Interviewer: The target is an addiction module toxin of the RelE/StbE family, from Pseudomonadota.

Target sequence: MKLVWSRFALSDRDSIFSYIEAENPRAAVHVDEQIANAARRLLDFPDSGRPGRVAGTRELVIPRTSYVAAYLVDGDTVRILRVLHGAQMWPDEVTNDD

Starting nanobody, numbered sequentially: QVQLVETGGGLVQPGGSLRLSCTASGFTSRYLLMTWYRQAPGKQRELVAVIISDGDTTNYTDSVRGRFTISRDNTKNMVYLQMNSLKPEDTAVYYCNVQNSGSWGQGTQVTVSS

The predicted pose of the binder on its target:
Amino acid sequence: MKLVWSRFALSDRDSIFSYIEAENPRAAVHVDEQIANAARRLLDFPDSGRPGRVAGTRELVIPRTSYVAAYLVDGDTVRILRVLHGAQMWPDEVTNDD
Amino acid sequence: QVQLVETGGGLVQPGGSLRLSCTASGFTSRYLLMTWYRQAPGKQRELVAVIISDGDTTNYTDSVRGRFTISRDNTKNMVYLQMNSLKPEDTAVYYCNVQNSGSWGQGTQVTVSS
């Protein structure tokens, strides 16, 4: 299994980091590490997320954060599509584009 | 505020290679995302490549995938772009940026022409 981040998911991580860093730089690092670590665990447990709202996708709650990773499994690849705050409005479609 | 200095551009023949460098200096060394953009004459600035602070997590725009390689050195706050198999359509001013800095450097010109 290999882990791939879409450009949108990387932009999501950057926005989350910048938002938290404005108030607490140490917390920003910690939250980003939790997001990355949770995603890496999908390499061992790709089905640990719940079925996503968009058909063919799954959702993983990031432990000890308010964030959720939307992802899909395509062959031997786990692709992280988005990282969203749990209270945010979910898009009607989540693309698997890079 | 962040200061960005791009270097390594030049004139090269199609199929050639260049390595761009960018130094980010400021009061922080915790840039999560470093990015290369490019802007051709009369076109909007477009994303080329991104790299996360882990040094391994990257993504590329489709037109450069497999030809360009982004890398970074966190101890020096530098980001690099190795450009191989250059094509005339890669001709542009290349800019680096760091997350939400609002600042841009002067860029470095890359010209691919016979």
């Amino acid at each position: 299994m290999k882990l791939v981040w879409s450009r949108f998911a990387l932009s999501d991580r950057d926005s989350i980091f910048s938002y938290i860093e404005a108030e607490n730089p140490r917390a920003a690092v910690h939250v980003d590490e939790q997001i990355a670590n949770a995603a890496r665990r999908l390499l061992d447990f790709p089905d640990s997320g719940r079925p996503g709202r968009v058909a063919g996708t799954r959702e993983l709650v990031i432990p000890r954060t308010s964030y959720v990773a939307a992802y899909l499994v395509d062959g031997d690849t786990v692709r992280i599509l988005r990282v969203l705050h749990g209270a945010q409005m979910w898009p009607d479609e989540v693309t698997n584009d890079d | 505020q962040v200061q960005l200095v791009e270097t390594g551009g030049g004139l090269v023949q199609p199929g050639g290679s260049l390595r761009l460098s960018c130094t980010a200096s400021g009061f922080t060394s915790r840039y999560l995302l470093m990015t290369w953009y490019r802007q051709a004459p009369g076109k909007q600035r477009e994303l080329v490549a991104v790299i996360i602070s882990d040094g391994d997590t990257t993504n590329y725009t489709d037109s450069v995938r497999g030809r360009f390689t982004i890398s970074r050195d966190n101890t020096k706050n530098m980001v690099y772009l190795q450009m191989n198999s250059l094509k005339p359509e890669d001709t542009a001013v290349y800019y680096c940026n760091v997350q939400n800095s609002g600042s841009w450097g002067q860029g470095t010109q890359v010209t691919v022409s016979s």

Designer: All structures and outcomes here are computed predictions, untested by experiment.

Interviewer: The first variant combines L33K in the binder's CDR1 with N100E in CDR3. L33 rests against target D14, and N100 hydrogen-bonds to target S18. What happens?

Designer: Predicted binding is weaker, so the starting design stays. The variant has no reliable placement on the target. Glutamate near D14 might be repelled, or lysine might suit the leucine's site poorly, but the effects can't be separated.

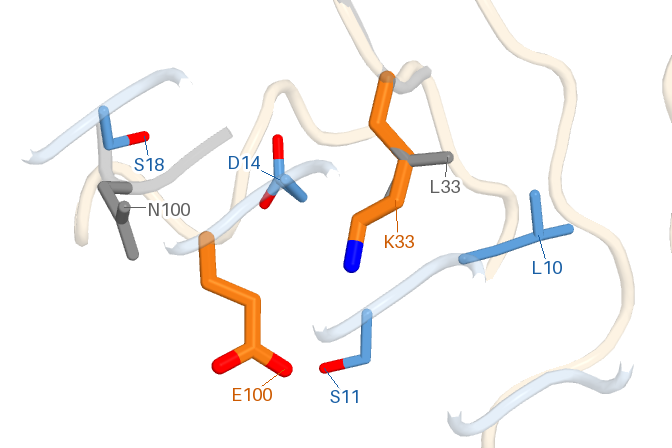
L33K and N100E on the earlier pose near target L10, S11, D14 and S18, with old side chains gray, new ones orange and target residues blue. Only one of the repeated predictions is pictured each time, with dashes for its possible hydrogen bonds; the description keeps to bonds found in a majority of the models.

Interviewer: What about R30L in CDR1? The arginine only grazes target F17 and E21.

Designer: Predicted binding is much stronger, and this becomes the best design so far. L30 lies against F17, and its backbone hydrogen-bonds to E21. Leucine probably suits the aromatic ring better than a long, charged side chain does.

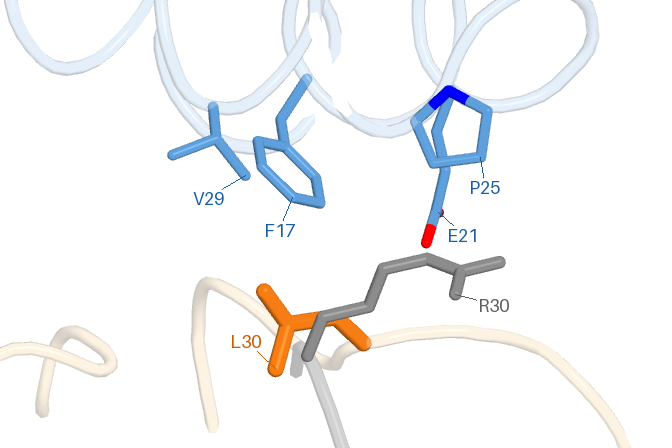
R30L with target F17, E21, P25 and V29.

Interviewer: With L30 in place, how does N59I fare? This CDR2 asparagine hydrogen-bonds to the backbone of target W5 and contacts target D98.

Designer: It is predicted to destabilize the complex greatly and is dropped. No dependable pose emerges. Isoleucine's side chain cannot form hydrogen bonds, so losing the link to W5 is a likely cause.

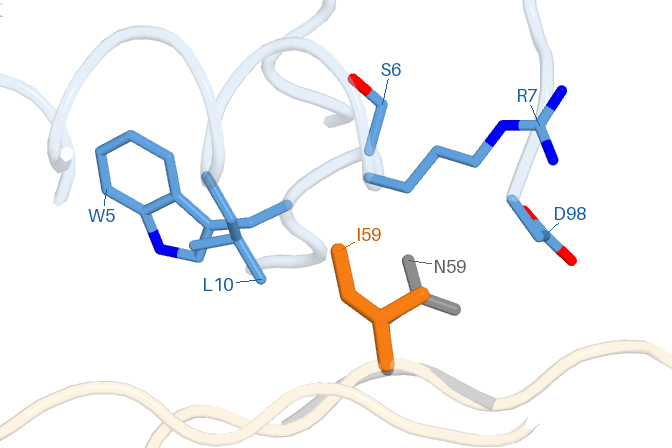
N59I on the earlier pose, with target W5, S6, R7, L10 and D98.

Interviewer: And L33I, where the leucine sits against target L10 and D14?

Designer: That is expected to reduce affinity sharply, so L33 stays. The binder's position becomes uncertain. Isoleucine is equally hydrophobic but branches closer to the backbone, which suggests that shape matters here.

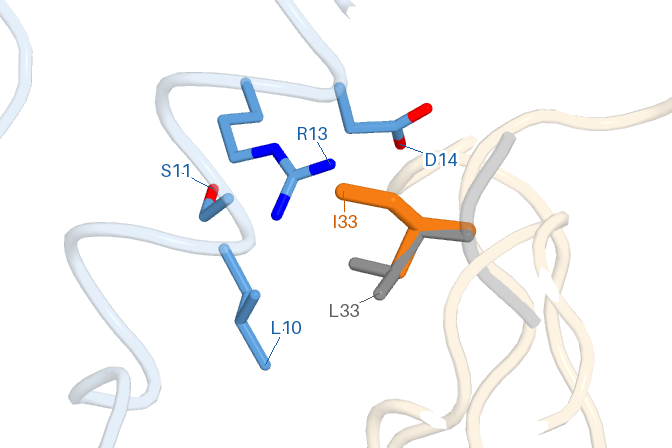
L33I on the earlier pose, with target L10, S11, R13 and D14.

Interviewer: Next come S29R in CDR1 and V50I in CDR2. The serine brushes target E21, and the valine just reaches target L10.

Designer: The pair is predicted to stabilize the complex, and both join L30 in the best design so far. I50 nestles against target R7 and L10, while R29 makes no lasting contact. The extra methyl group may fill a gap, though neither replacement can be credited alone.

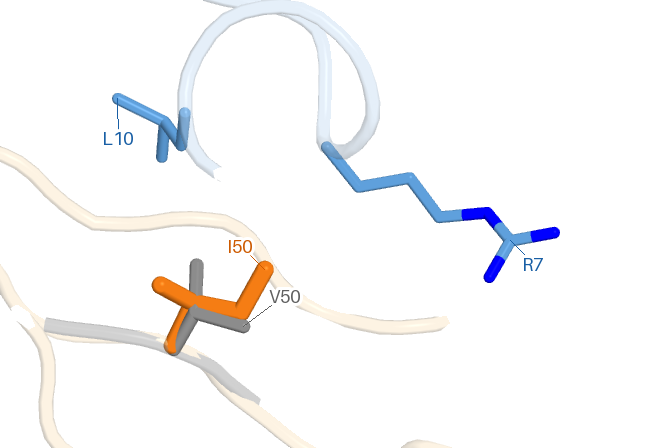
V50I with target R7 and L10.

Interviewer: From that design, what do I50N and T57Y in CDR2 do? I50 meets target R7 and L10, and T57 lies against target W5.

Designer: Predicted binding is far weaker, and neither is kept. There is no trustworthy pose to inspect. Asparagine may be too polar beside L10, tyrosine too bulky beside W5, or both.

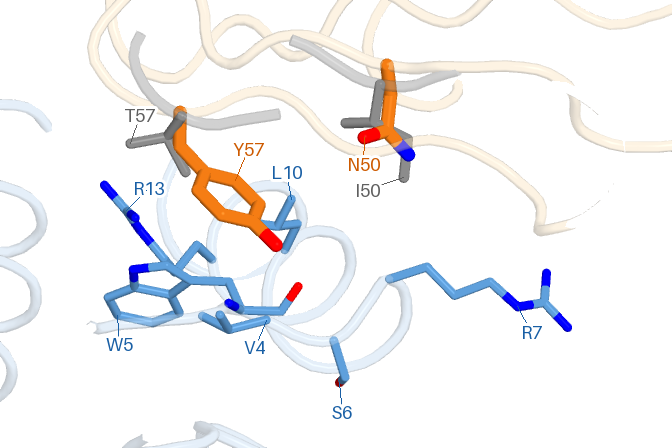
I50N and T57Y on the earlier pose, with target V4, W5, S6, R7, L10 and R13.

Interviewer: Suppose L33I is paired with T57F, changing the residue against target L10 and D14 and the one against target W5?

Designer: A large reduction in affinity is expected, so both are discarded. The complex lacks a well-defined arrangement. L33I already fared badly alone, so this says little about phenylalanine at position 57.

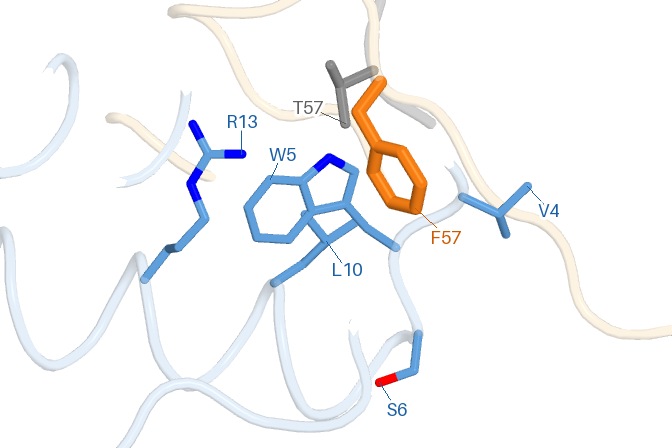
T57F on the earlier pose, with target V4, W5, S6, L10 and R13.

Interviewer: How about T58S in CDR2? The threonine has only a glancing contact with target L10.

Designer: It is predicted to destabilize the complex markedly, so T58 remains. Serine makes the same faint contact, which leaves the result unexplained. Threonine's branched side chain might help hold the binder's strand in shape.

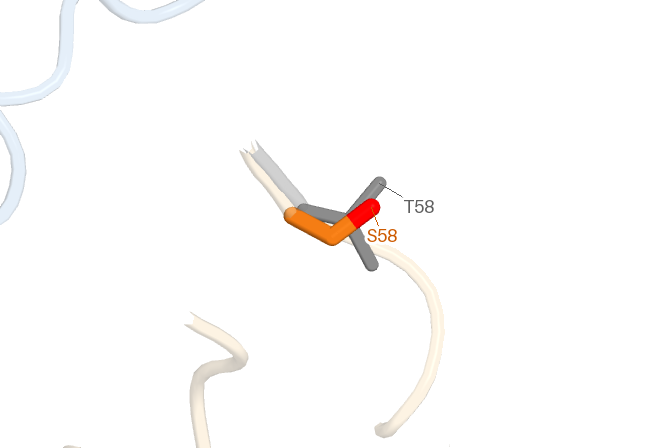
T58S, with no target residue close enough to be drawn.

Interviewer: What of N59S? In the best design so far, N59 hydrogen-bonds to the target's W5 backbone and leans on R7.

Designer: Predicted binding is much weaker, and asparagine is retained. S59 only skims target R7 and L10, and the hydrogen bond is gone. Serine is polar but probably too short. Together with N59I, this suggests a need for both reach and hydrogen bonding.

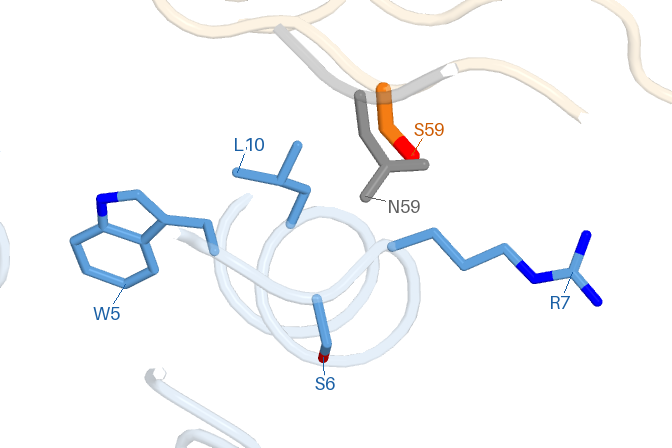
N59S with target W5, S6, R7 and L10.

Interviewer: And I50W, at the position touching target R7 and L10?

Designer: Tryptophan is expected to reduce affinity substantially, so I50 stays. The binder finds no convincing placement. The large, rigid ring may not fit a space that accommodates valine or isoleucine.

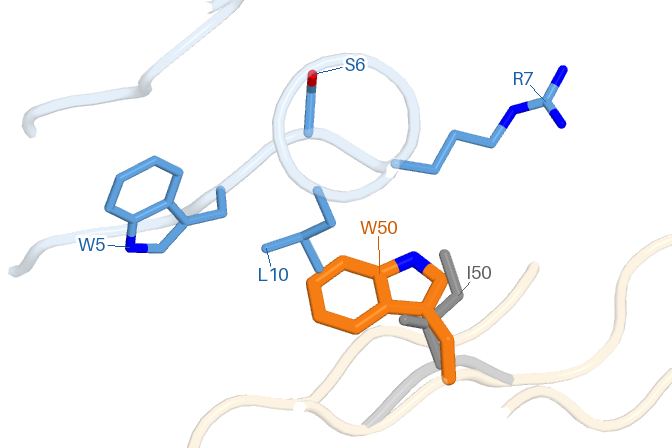
I50W on the earlier pose, with target W5, S6, R7 and L10.

Interviewer: Another variant combines I50V with Q99N in CDR3. I50 contacts target R7 and L10, while Q99 lies against target D14 and hydrogen-bonds to S18.

Designer: Predicted binding is far weaker, and the pair is set aside. V50 keeps L10 but loses R7. N99 only brushes D14 and S18, without the hydrogen bond. Each side chain is a carbon shorter, so lost reach at either position could be responsible.

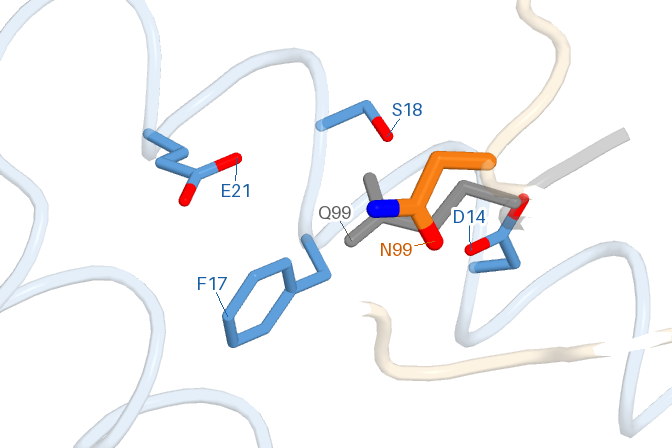
Q99N with target D14, F17, S18 and E21.

Interviewer: What if I50V comes with Q99D, altering those same contacts with target R7, L10, D14 and S18?

Designer: That is predicted to destabilize the complex severely, and neither replacement carries forward. This time the pose itself is unreliable. Aspartate is short like asparagine and also brings negative charge near target D14 and E21. Repulsion is plausible, though I50V may contribute.

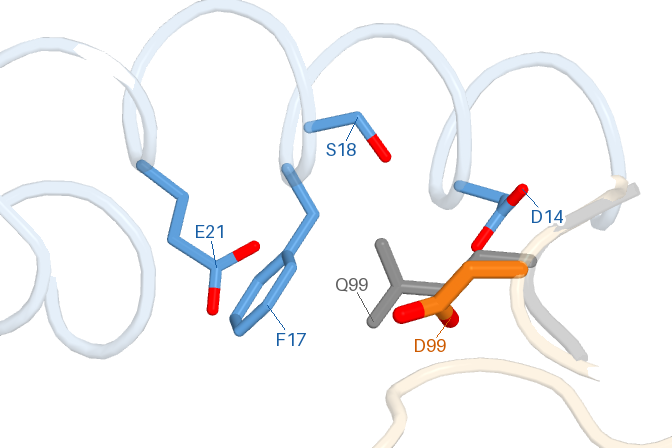
Q99D on the earlier pose, with target D14, F17, S18 and E21.

Interviewer: Consider L32S in CDR1 with I52M in CDR2. Binder L32 sits among target R13, F17 and D32, and I52 rests on target L10.

Designer: Affinity is expected to fall steeply, so the best design so far stands. No clear binding arrangement is predicted. Serine would give up much of leucine's nonpolar surface, and flexible methionine may fit L10 less snugly, but their shares are unknown.

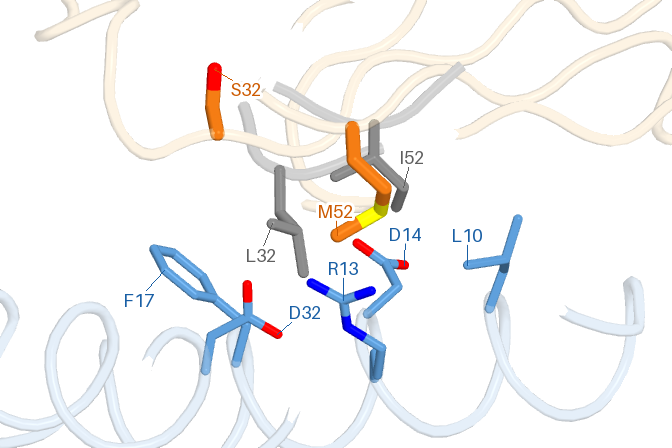
L32S and I52M with target L10, R13, D14, F17 and D32.

Interviewer: How does I52L do alone, at that contact with target L10?

Designer: Predicted binding is much weaker, so isoleucine stays. L52 still meets L10, and binder R29 now touches target E21, but binder Q99 loses its hydrogen bond to target S18. The altered branching may shift the binder enough to disturb that distant contact.

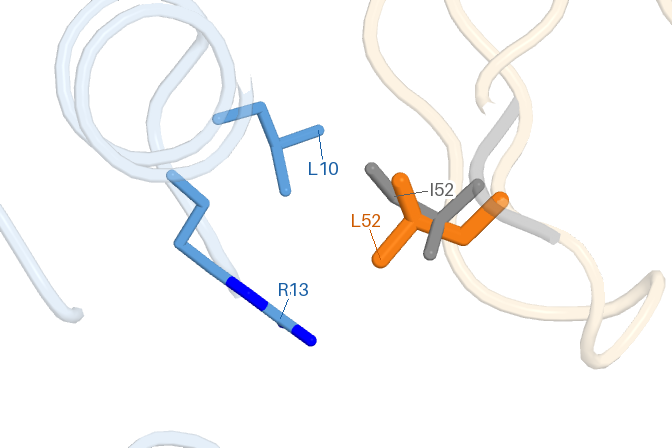
I52L with target L10 and R13.

Interviewer: What about N59T with N100L? N59 bonds to the target's W5 backbone and touches R7, while N100 now only grazes target S11 and D14.

Designer: Together they are predicted to destabilize the complex greatly, and both are dropped. The placement is too uncertain to read contacts from. Threonine may miss the W5 hydrogen bond, as serine did, although leucine in polar surroundings could also cost something.

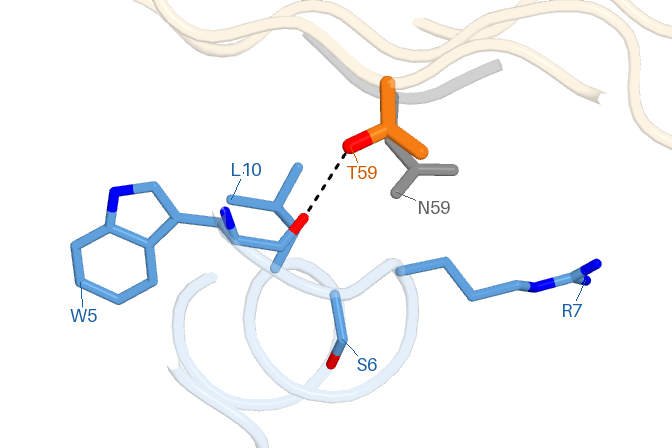
N59T with target W5, S6, R7 and L10.

Interviewer: And L32I with N100S? Binder L32 contacts target R13, F17 and D32, and N100 lightly touches target S11 and D14.

Designer: These are expected to reduce affinity considerably, so neither is kept. No credible pose results. Position 32 may depend on leucine's shape, as position 33 seems to, but the serine's role is unresolved.

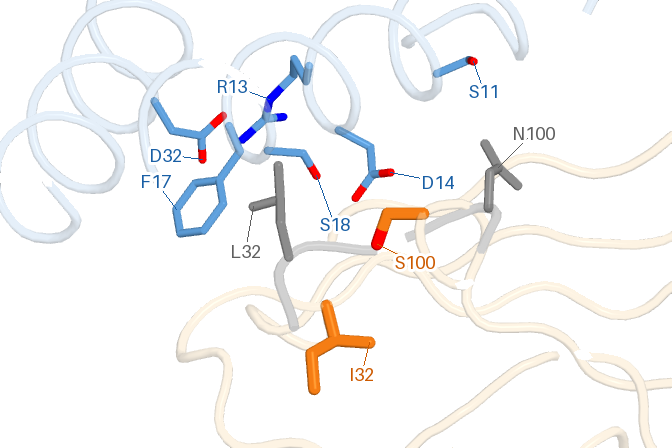
L32I and N100S with target S11, R13, D14, F17, S18 and D32.

Interviewer: Which design is best overall?

Designer: The one carrying S29R, R30L and V50I. Its predicted binding is much stronger than the starting design's, with moderate confidence in the modelled interface.

Its sequence is: QVQLVETGGGLVQPGGSLRLSCTASGFTRLYLLMTWYRQAPGKQRELVAIIISDGDTTNYTDSVRGRFTISRDNTKNMVYLQMNSLKPEDTAVYYCNVQNSGSWGQGTQVTVSS

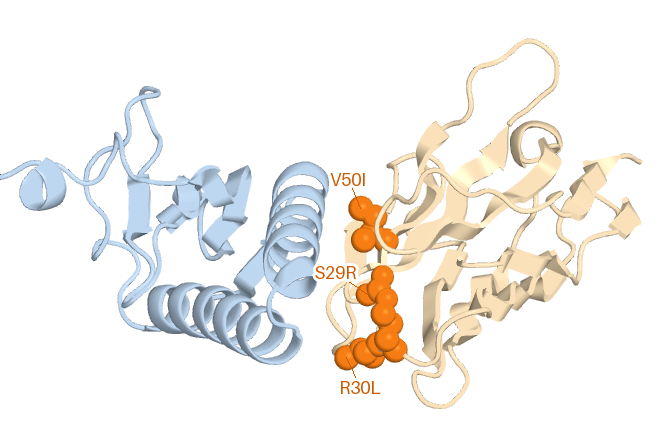
The whole final complex, with the target pale blue, the binder pale orange and side chains that differ from the start as orange spheres.

Interviewer: What does this target want from a binder?

Designer: The predictions favor closely fitting aliphatic side chains along the target helix that carries R7, L10, R13, D14 and F17. Binder L33, I50 and I52 gather around L10, with L33 also meeting D14. Binder I50 and framework L47 contact R7, and binder L32 covers target R13, F17 and D32. Leucine is also favored over arginine at binder position 30, although it is not among the final design's main contacts.

On either side, the predictions favor amides long enough to hydrogen-bond: binder N59 to the target's W5 backbone, and binder Q99 to target S18. They also support keeping the binder's T57, which rests on W5, and its neighbor T58.

They argue against tryptophan at binder position 50, losing the amide at 59, and even swaps between leucine and isoleucine at 33 or 52. Shorter side chains at 32 or 99, aromatic rings at 57 and acidic residues at 99 or 100 also look unfavorable, but those appear only alongside other replacements, so the evidence is less direct.